Reshaping a nanobody against a CheW-like protein from Halomonas

Our target is a CheW-like domain-containing protein from Halomonas, possibly just one domain of it: MATVALVAFEVGSTPYALDARFVHTMAHTPNVSRQIRANALLMAPAVGRLPSHWLTLKDAHGAWQLGVAGNVHLTTLAATQLHPLPPLLKARTHPALCGIGWREDQTPCLLLDGAKLAYPEALTWLSSSDLTAEP

Our starting nanobody, numbered sequentially like the target rather than by an antibody scheme: QVQLQESGGGLVQAGGSLRLSCAASGNVSSIGKIGWYRQAPGKEREFVAGIEGGSTVYADSVKGRFTISRDNAKNTVYLQMNSLKPEDTAVYYCAARLRRTGDIYWGQGTQVTVSS

Co-folded model of the target and the binder:
């Protein structure tokens, strides 16, 4: 594979990217109950504003939506720009984090493996408006 | 802006006890939900216990062994963990959600290791 098409977005000041093949739709409003903001999923700082885009993804239980704020765009990286995640960083990060995308003249982006990215059912209590804890 | 700082983790033998603390600072009056999650190596994050107002919720795996409590004067939430088992070994994270915005904040985590 010479190049990879990615959906790129920022969570706080940290850039992330996800193979575009895993993003089924992108909308400005969510339409499923299985939804979560990217900062909550990735344990990143809150940005104090509502998500501007909702990415539709799928997991073993069906469709779910990831809310992202700020800049969301398509980009392409060459295979030579993709690098494995350093072992120490991997030990304390989301399991779907799989690598680093090196971008010339830009902050490197953190790569997410869309096959490992799933709705975090354990976080339903924290992310819902109702008091519910369903492990 | 809310900051969460966990403490109280460590090494303990099975059957032992630990108390975790989560000190909140910043805009703490806006916190509506606060609680504990844990993550063992190679596993997904797991809900442990939470508090919203006067209501508490526990994962089935910890009911009867763990107790969550809140000291509003100190802006601190505690997790008393009794009868610890090797399967309780994980990094424990404090998490909070703001009432009006739904913003979620995480602590940096504290390691709990239960040896047999």

Nothing here is measured in a lab: the structures are computed, and every effect is judged from the predicted interface.

We begin with Val57Lys in the nanobody's CDR2, a replacement predicted to be beneficial. Valine only grazes the target's Trp125, whereas lysine rests against it. The likely reason is reach, since lysine has a long hydrocarbon stem to lay along an aromatic ring. Lys57 stays, and this becomes the best design so far.

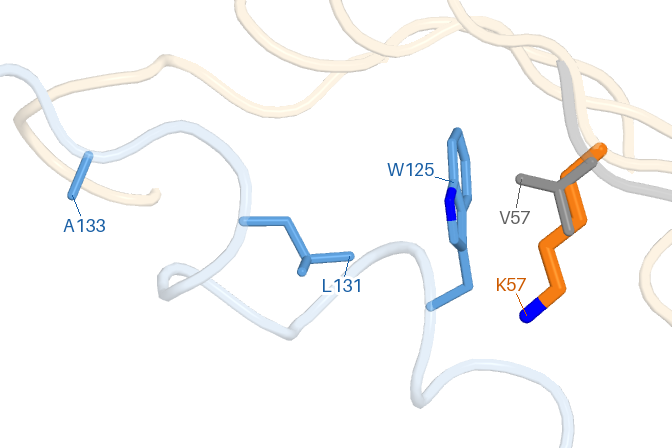
Val57Lys beside the target's Trp125, Leu131 and Ala133, with the old side chain gray, the new one orange and target residues blue. The close-ups each come from a single predicted structure, whose polar contacts are dashed; only those that persist from model to model count as bonds in the text.

Next we pair Lys33Arg in CDR1 with Gly102Ser in CDR3. Together they are predicted to diminish binding sharply. Lys33 lies against the target's Trp125 and hydrogen bonds to the backbone of Trp125 and Ser128, while Gly102 just brushes the target's Arg37. The variant has no reliable placement on the target. Arginine's broad tip may not fit where lysine's compact amine does, but either change could be responsible, and we keep neither.

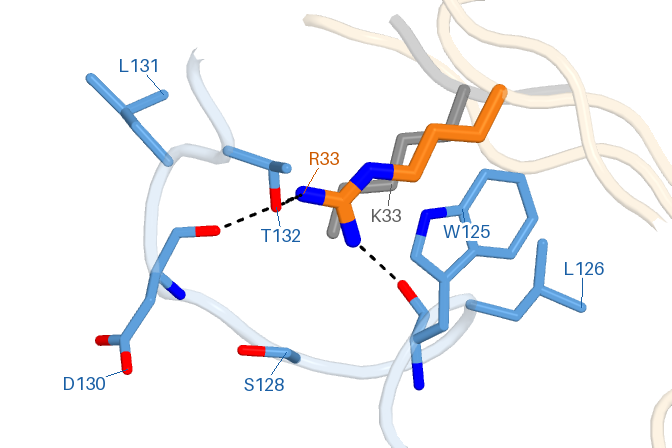
Lys33Arg near the target's Trp125, Leu126, Ser128 and Asp130.

Arg99Lys and Ile104Phe, both in CDR3, come next, and the prediction is strongly deleterious. Arg99 hardly meets the target's Glu134. Ile104 does much more, nestling against the target's Ala40, Leu126 and Ser127 while its backbone hydrogen bonds to Asn39. A phenyl ring might overfill that space, though we have no dependable model of this complex and cannot separate the two replacements. Both are dropped.

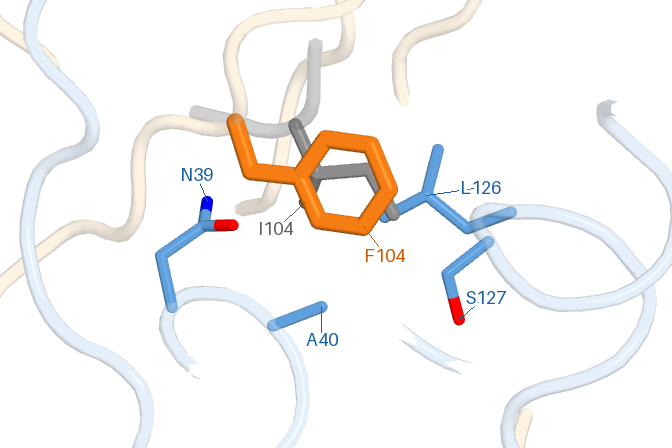
Ile104Phe among the target's Asn39, Ala40, Leu126 and Ser127.

Now take Gly50Trp in CDR2 with Arg97Asn in CDR3. Predicted binding falls steeply. Gly50 sits at the edge of the target's Trp125, and Arg97 stretches along the target's Leu126, Ser127 and Ser129. We have added great bulk at one site and shortened the other, and either could explain why no clear binding arrangement emerges. We set the pair aside.

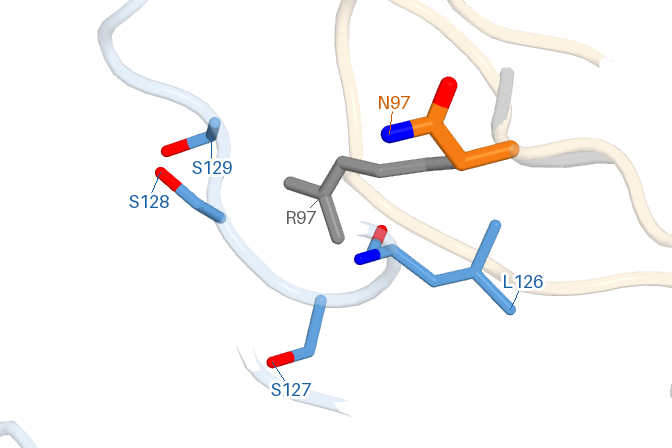
Arg97Asn by target residues Leu126 through Ser129, with the variant laid onto the earlier design's pose.

Back in CDR2, we try Lys57Tyr alone. It is predicted to be highly deleterious. Lysine leans on the target's Trp125, and you might expect an aromatic ring to do the same, yet the tyrosine variant cannot be placed with any certainty. The contacts do not tell us why. Lysine remains.

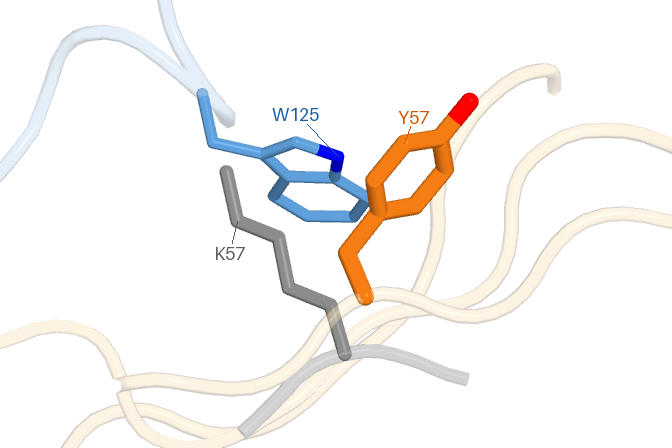
Lys57Tyr next to the target's Trp125.

The following step, Asp103Leu in CDR3, is predicted to diminish binding. Aspartate forms a salt bridge with the target's Arg37. Leucine touches Arg37 and the target's Leu50, but it cannot pair with a charge. Elsewhere, the nanobody's Trp106 loses its hydrogen bond to the backbone of the target's Ala40, and the nanobody's Glu52 comes close to the target's similarly charged Asp130. Hydrophobic contact seems a poor trade for the salt bridge, so we retain Asp103.

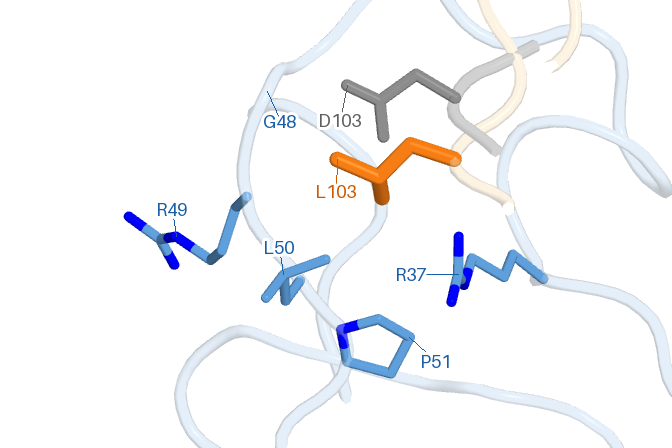
Asp103Leu with the target's Arg37, Arg49 and Leu50.

Staying in CDR3, we combine Ala96Leu and Tyr105Phe, for a large predicted loss of binding. Ala96 makes only glancing contact with the target's Leu126, and Tyr105 rests on the target's Ala46. Leucine may crowd the base of the loop, or the tyrosine hydroxyl may matter. With no trustworthy structure of the variant we cannot choose, and neither replacement goes forward.

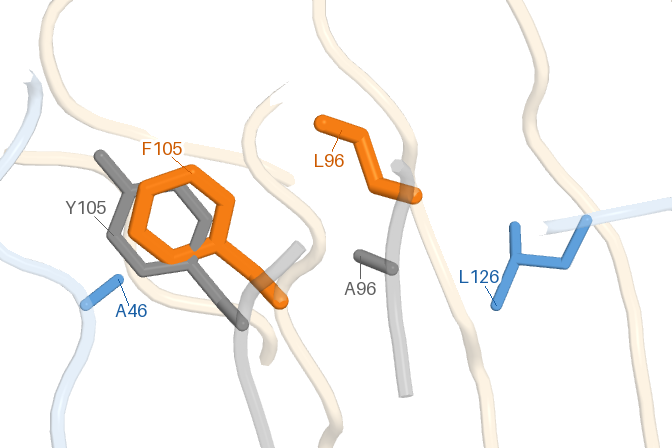
Tyr105Phe and Ala96Leu with the target's Ala46 and Leu126.

Then come Arg97Gly and Gly102Asp in the same loop, which are predicted to boost binding. Gly97 gives up arginine's contacts with the target's Leu126, Ser127 and Ser129, keeping only a light touch on Leu126. Asp102, though, settles against the target's Arg37 and forms a salt bridge that glycine could not.

The neighbors adjust too. The nanobody's Asp103 now lies against that arginine, and its framework Tyr37 against the target's Ala122. Meanwhile its Ala95 and Trp106 ease off Leu126, and Thr101 loses a backbone hydrogen bond to Arg37. A second acid beside the target's positive charge is an appealing explanation, but removing the nanobody's own arginine may help as well. We carry both forward.

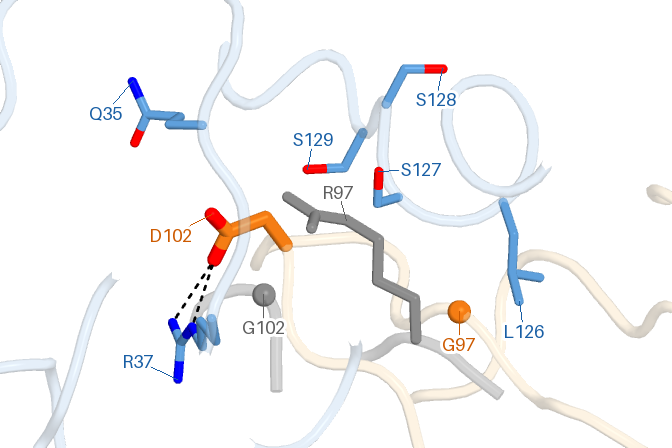
Arg97Gly and Gly102Asp with the target's Arg37 and Leu126 through Ser129.

On this new background we test Gly54Leu with Lys57Tyr, both in CDR2. The pair is predicted to be severely deleterious. Position 54 has no lasting target contact either way, while Tyr57 keeps the target's Trp125 and also reaches Glu134. The losses lie farther off: the nanobody's Gln39 and Ile104 lose backbone hydrogen bonds involving the target's Thr93 and Asn39, respectively, and Asp103 sits less closely on Arg37. Perhaps the whole nanobody shifts, so that a local gain costs more elsewhere. We discard the pair.

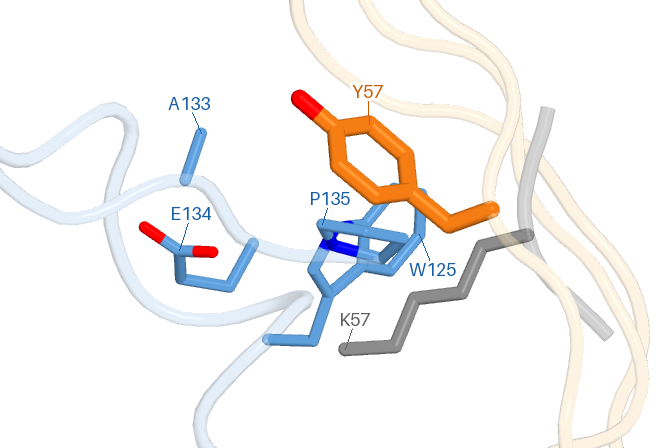
Lys57Tyr with the target's Trp125, Ala133, Glu134 and Pro135.

Ala96Pro and Gly97Pro put consecutive prolines into CDR3, and are predicted to diminish binding greatly. The original residues only skim the target's Leu126, so there is little direct contact to lose, yet no convincing complex forms in the model. Proline restricts the backbone and removes an amide hydrogen, which could distort the loop. The best design so far stands.

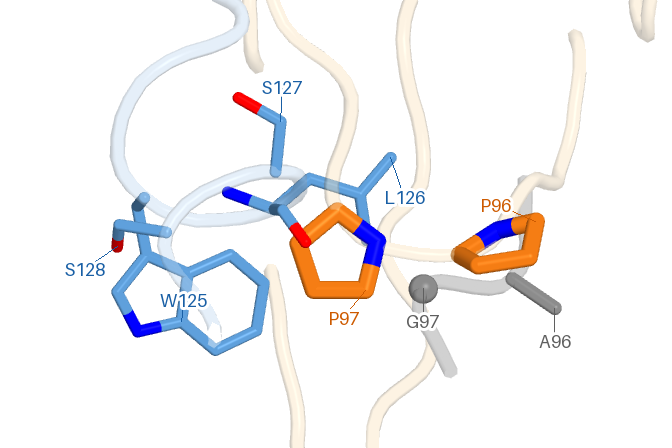
Gly97Pro and Ala96Pro by target residues Trp125 through Ser128, with the variant laid onto the earlier design's pose.

We turn to Ile51Tyr in CDR2 and Asp102Glu in CDR3. Here the prediction is markedly deleterious. Position 51 remains marginal to the target's Trp125. Glu102 keeps its charge but loses the salt bridge and close contact with the target's Arg37, merely grazing Gln35 and Leu131. The nanobody's Lys33 and Ile104 also lose hydrogen bonds, to the target's Ser128 and Asn39 respectively. Side-chain length may matter as much as charge, although Tyr51 could be disturbing the fold. Neither is kept.

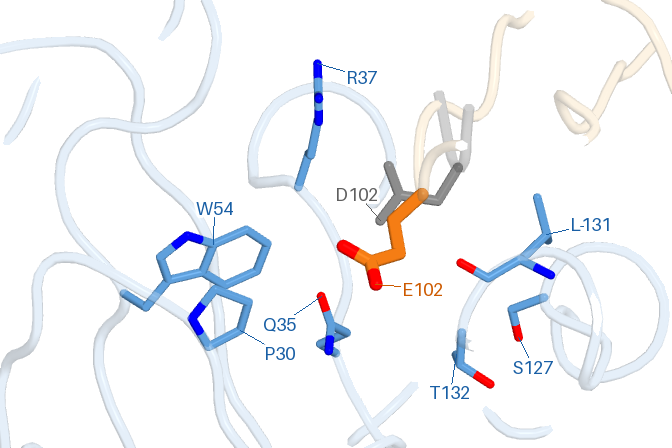
Asp102Glu with the target's Gln35, Arg37, Ser127 and Leu131.

Our next step joins Gly35Ala in CDR1 to Thr101Ser in CDR3, and is predicted to be beneficial. Like glycine, Ala35 only brushes the target's Trp125 and Leu126. Thr101 has a backbone hydrogen bond to the target's Ser129, whereas Ser101 hydrogen bonds to Arg37, and the nanobody's Glu52 now rests on Trp125. The new polar contact may help, or alanine may steady the backbone. We cannot divide the credit, and both join the best design so far.

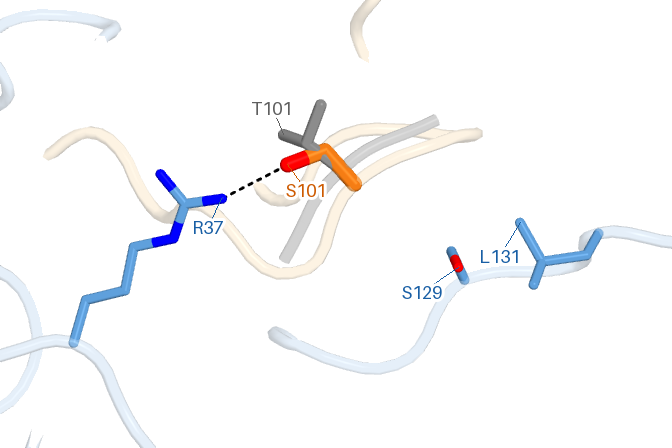
Thr101Ser with the target's Arg37, Ser129 and Leu131.

Gly50Leu, alone in CDR2, is predicted to diminish binding drastically. Glycine lies just within reach of the target's Trp125, and with leucine the nanobody finds no credible position. The earlier variant with tryptophan here behaves the same way, suggesting that the missing side chain leaves room for the target's ring. Gly50 stays.

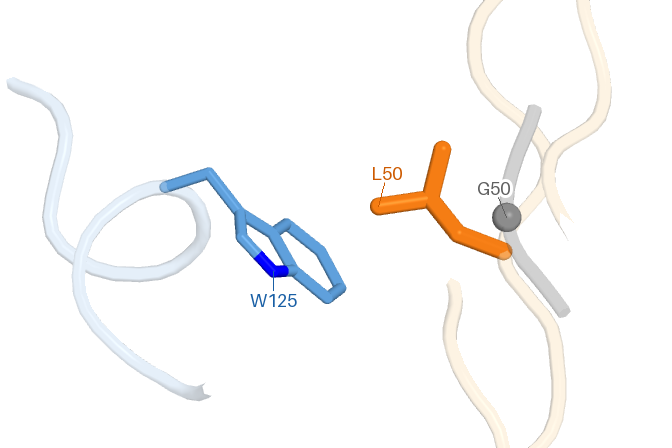
Gly50Leu beside the target's Trp125.

Now we make Glu52Ser together with Lys57Tyr in CDR2. This combination is predicted to boost binding. Ser52 preserves contact with the target's Trp125 and adds a hydrogen bond to the backbone of Leu131. Tyr57 extends beyond lysine's contact with Trp125 to the target's Glu134 and Pro135. The nanobody's Phe47 also meets Pro135, and its Lys33 gains contact with Leu131 and a bond to the backbone of Asp130. In exchange, Lys33, Arg99 and Arg100 each give up a hydrogen bond, to the target's Ser128, Asp130 and Ala133 respectively.

Notice that both earlier Tyr57 variants have glutamate at 52. A small, neutral serine may let the target's acidic tail settle where tyrosine can hold it. That is an inference, because serine is not tested alone and the background has also changed. We adopt both replacements.

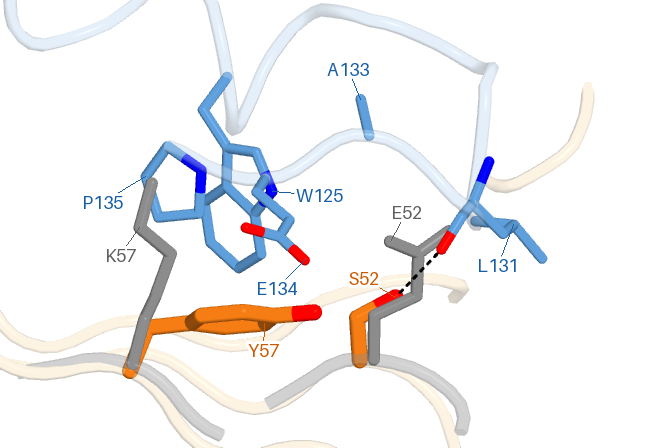
Lys57Tyr and Glu52Ser with the target's Trp125, Leu131, Glu134 and Pro135.

We follow with Ser52Glu in CDR2 and Asp103Trp in CDR3, and predicted binding drops heavily. Glu52 loses the bond to the target's Leu131 and hardly reaches Trp125, while the new tail contacts of the nanobody's Lys33 and Phe47 disappear. Trp103 spreads across the target's Arg37, Asn39, Ala46 and Arg49, but forfeits the salt bridge. This fits our readings of both positions without isolating either, and we drop the pair.

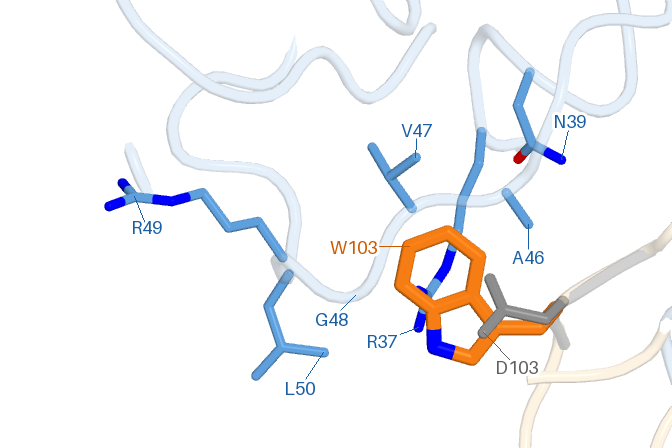
Asp103Trp with the target's Arg37, Asn39, Ala46 and Arg49.

Tyr57Gly in CDR2 with Ser101Leu in CDR3 is predicted to be very deleterious. Glycine abandons the target's Trp125, Glu134 and Pro135. Ser101 by now only grazes the target's Arg37, Ser127 and Ser129, and leucine holds nothing consistently. The nanobody's Ala35 closes on Trp125 and Leu126, and Asp102 gains a backbone bond to Arg37, but Lys33, Arg99 and Asp102 each lose a contact along the target's tail. The missing ring is a plausible cause, though leucine may contribute. Both are rejected.

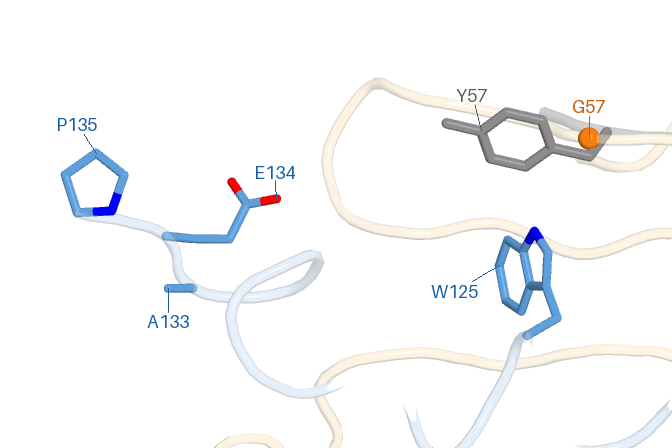
Tyr57Gly with the target's Trp125, Glu134 and Pro135.

Consider Tyr57Phe in CDR2 with Ala96Gly in CDR3. The predicted effect is neutral. Phenylalanine covers the same target residues as tyrosine, Trp125, Glu134 and Pro135, and position 96 still just skirts the target's Leu126. The ring, rather than its hydroxyl, appears to do the work. With nothing gained, we keep Tyr57 and Ala96.

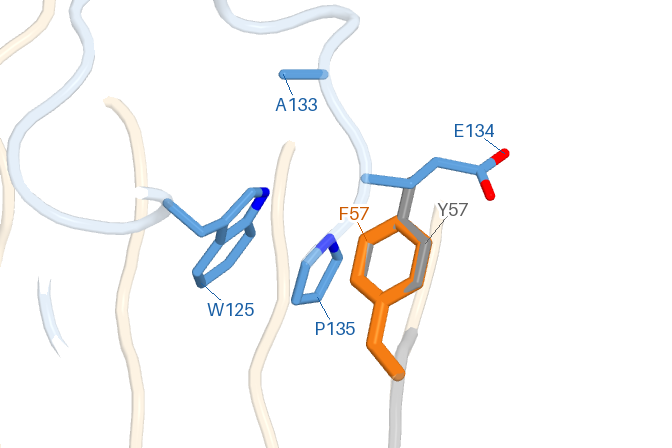
Tyr57Phe with the target's Trp125, Glu134 and Pro135.

Our best design overall therefore carries Gly35Ala, Glu52Ser, Val57Tyr, Arg97Gly, Thr101Ser and Gly102Asp. It is predicted to bind far better than the start, with a confidently modelled interface.

Here is its sequence: QVQLQESGGGLVQAGGSLRLSCAASGNVSSIGKIAWYRQAPGKEREFVAGISGGSTYYADSVKGRFTISRDNAKNTVYLQMNSLKPEDTAVYYCAAGLRRSDDIYWGQGTQVTVSS

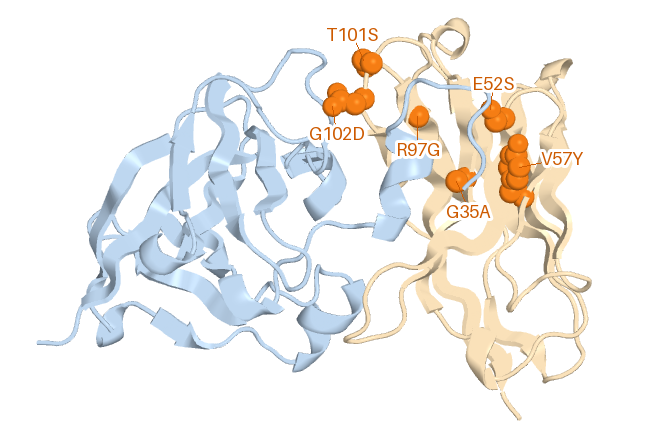
The final complex, with the target pale blue, the nanobody pale orange and side chains that differ from the start as orange spheres.

So what does this target want? The predictions favor a hydrophobic surface against its Ala40, Met43, Leu123, Trp125 and Leu126. The nanobody supplies this through Ile104 and the framework's Tyr37, Phe47, Tyr93 and Trp106, while its Lys33 and Arg45 hydrogen bond to the target's backbone. Those framework residues are never varied, so their importance rests on modelled contacts alone.

Around that core, the predictions favor short acids at nanobody positions 102 and 103, facing the target's Arg37. For the target's Trp125 and the tail beyond it, they favor glycine at 50 and an aromatic ring at 57, provided it comes with a small polar residue such as serine at 52. They argue against bulk at 50, against trading Asp103 for a hydrophobic residue, and against Tyr57 alongside Glu52. More tentatively, since these changes come only in pairs, they discourage larger residues at 33, 96, 102 and 104, and prolines at the base of CDR3.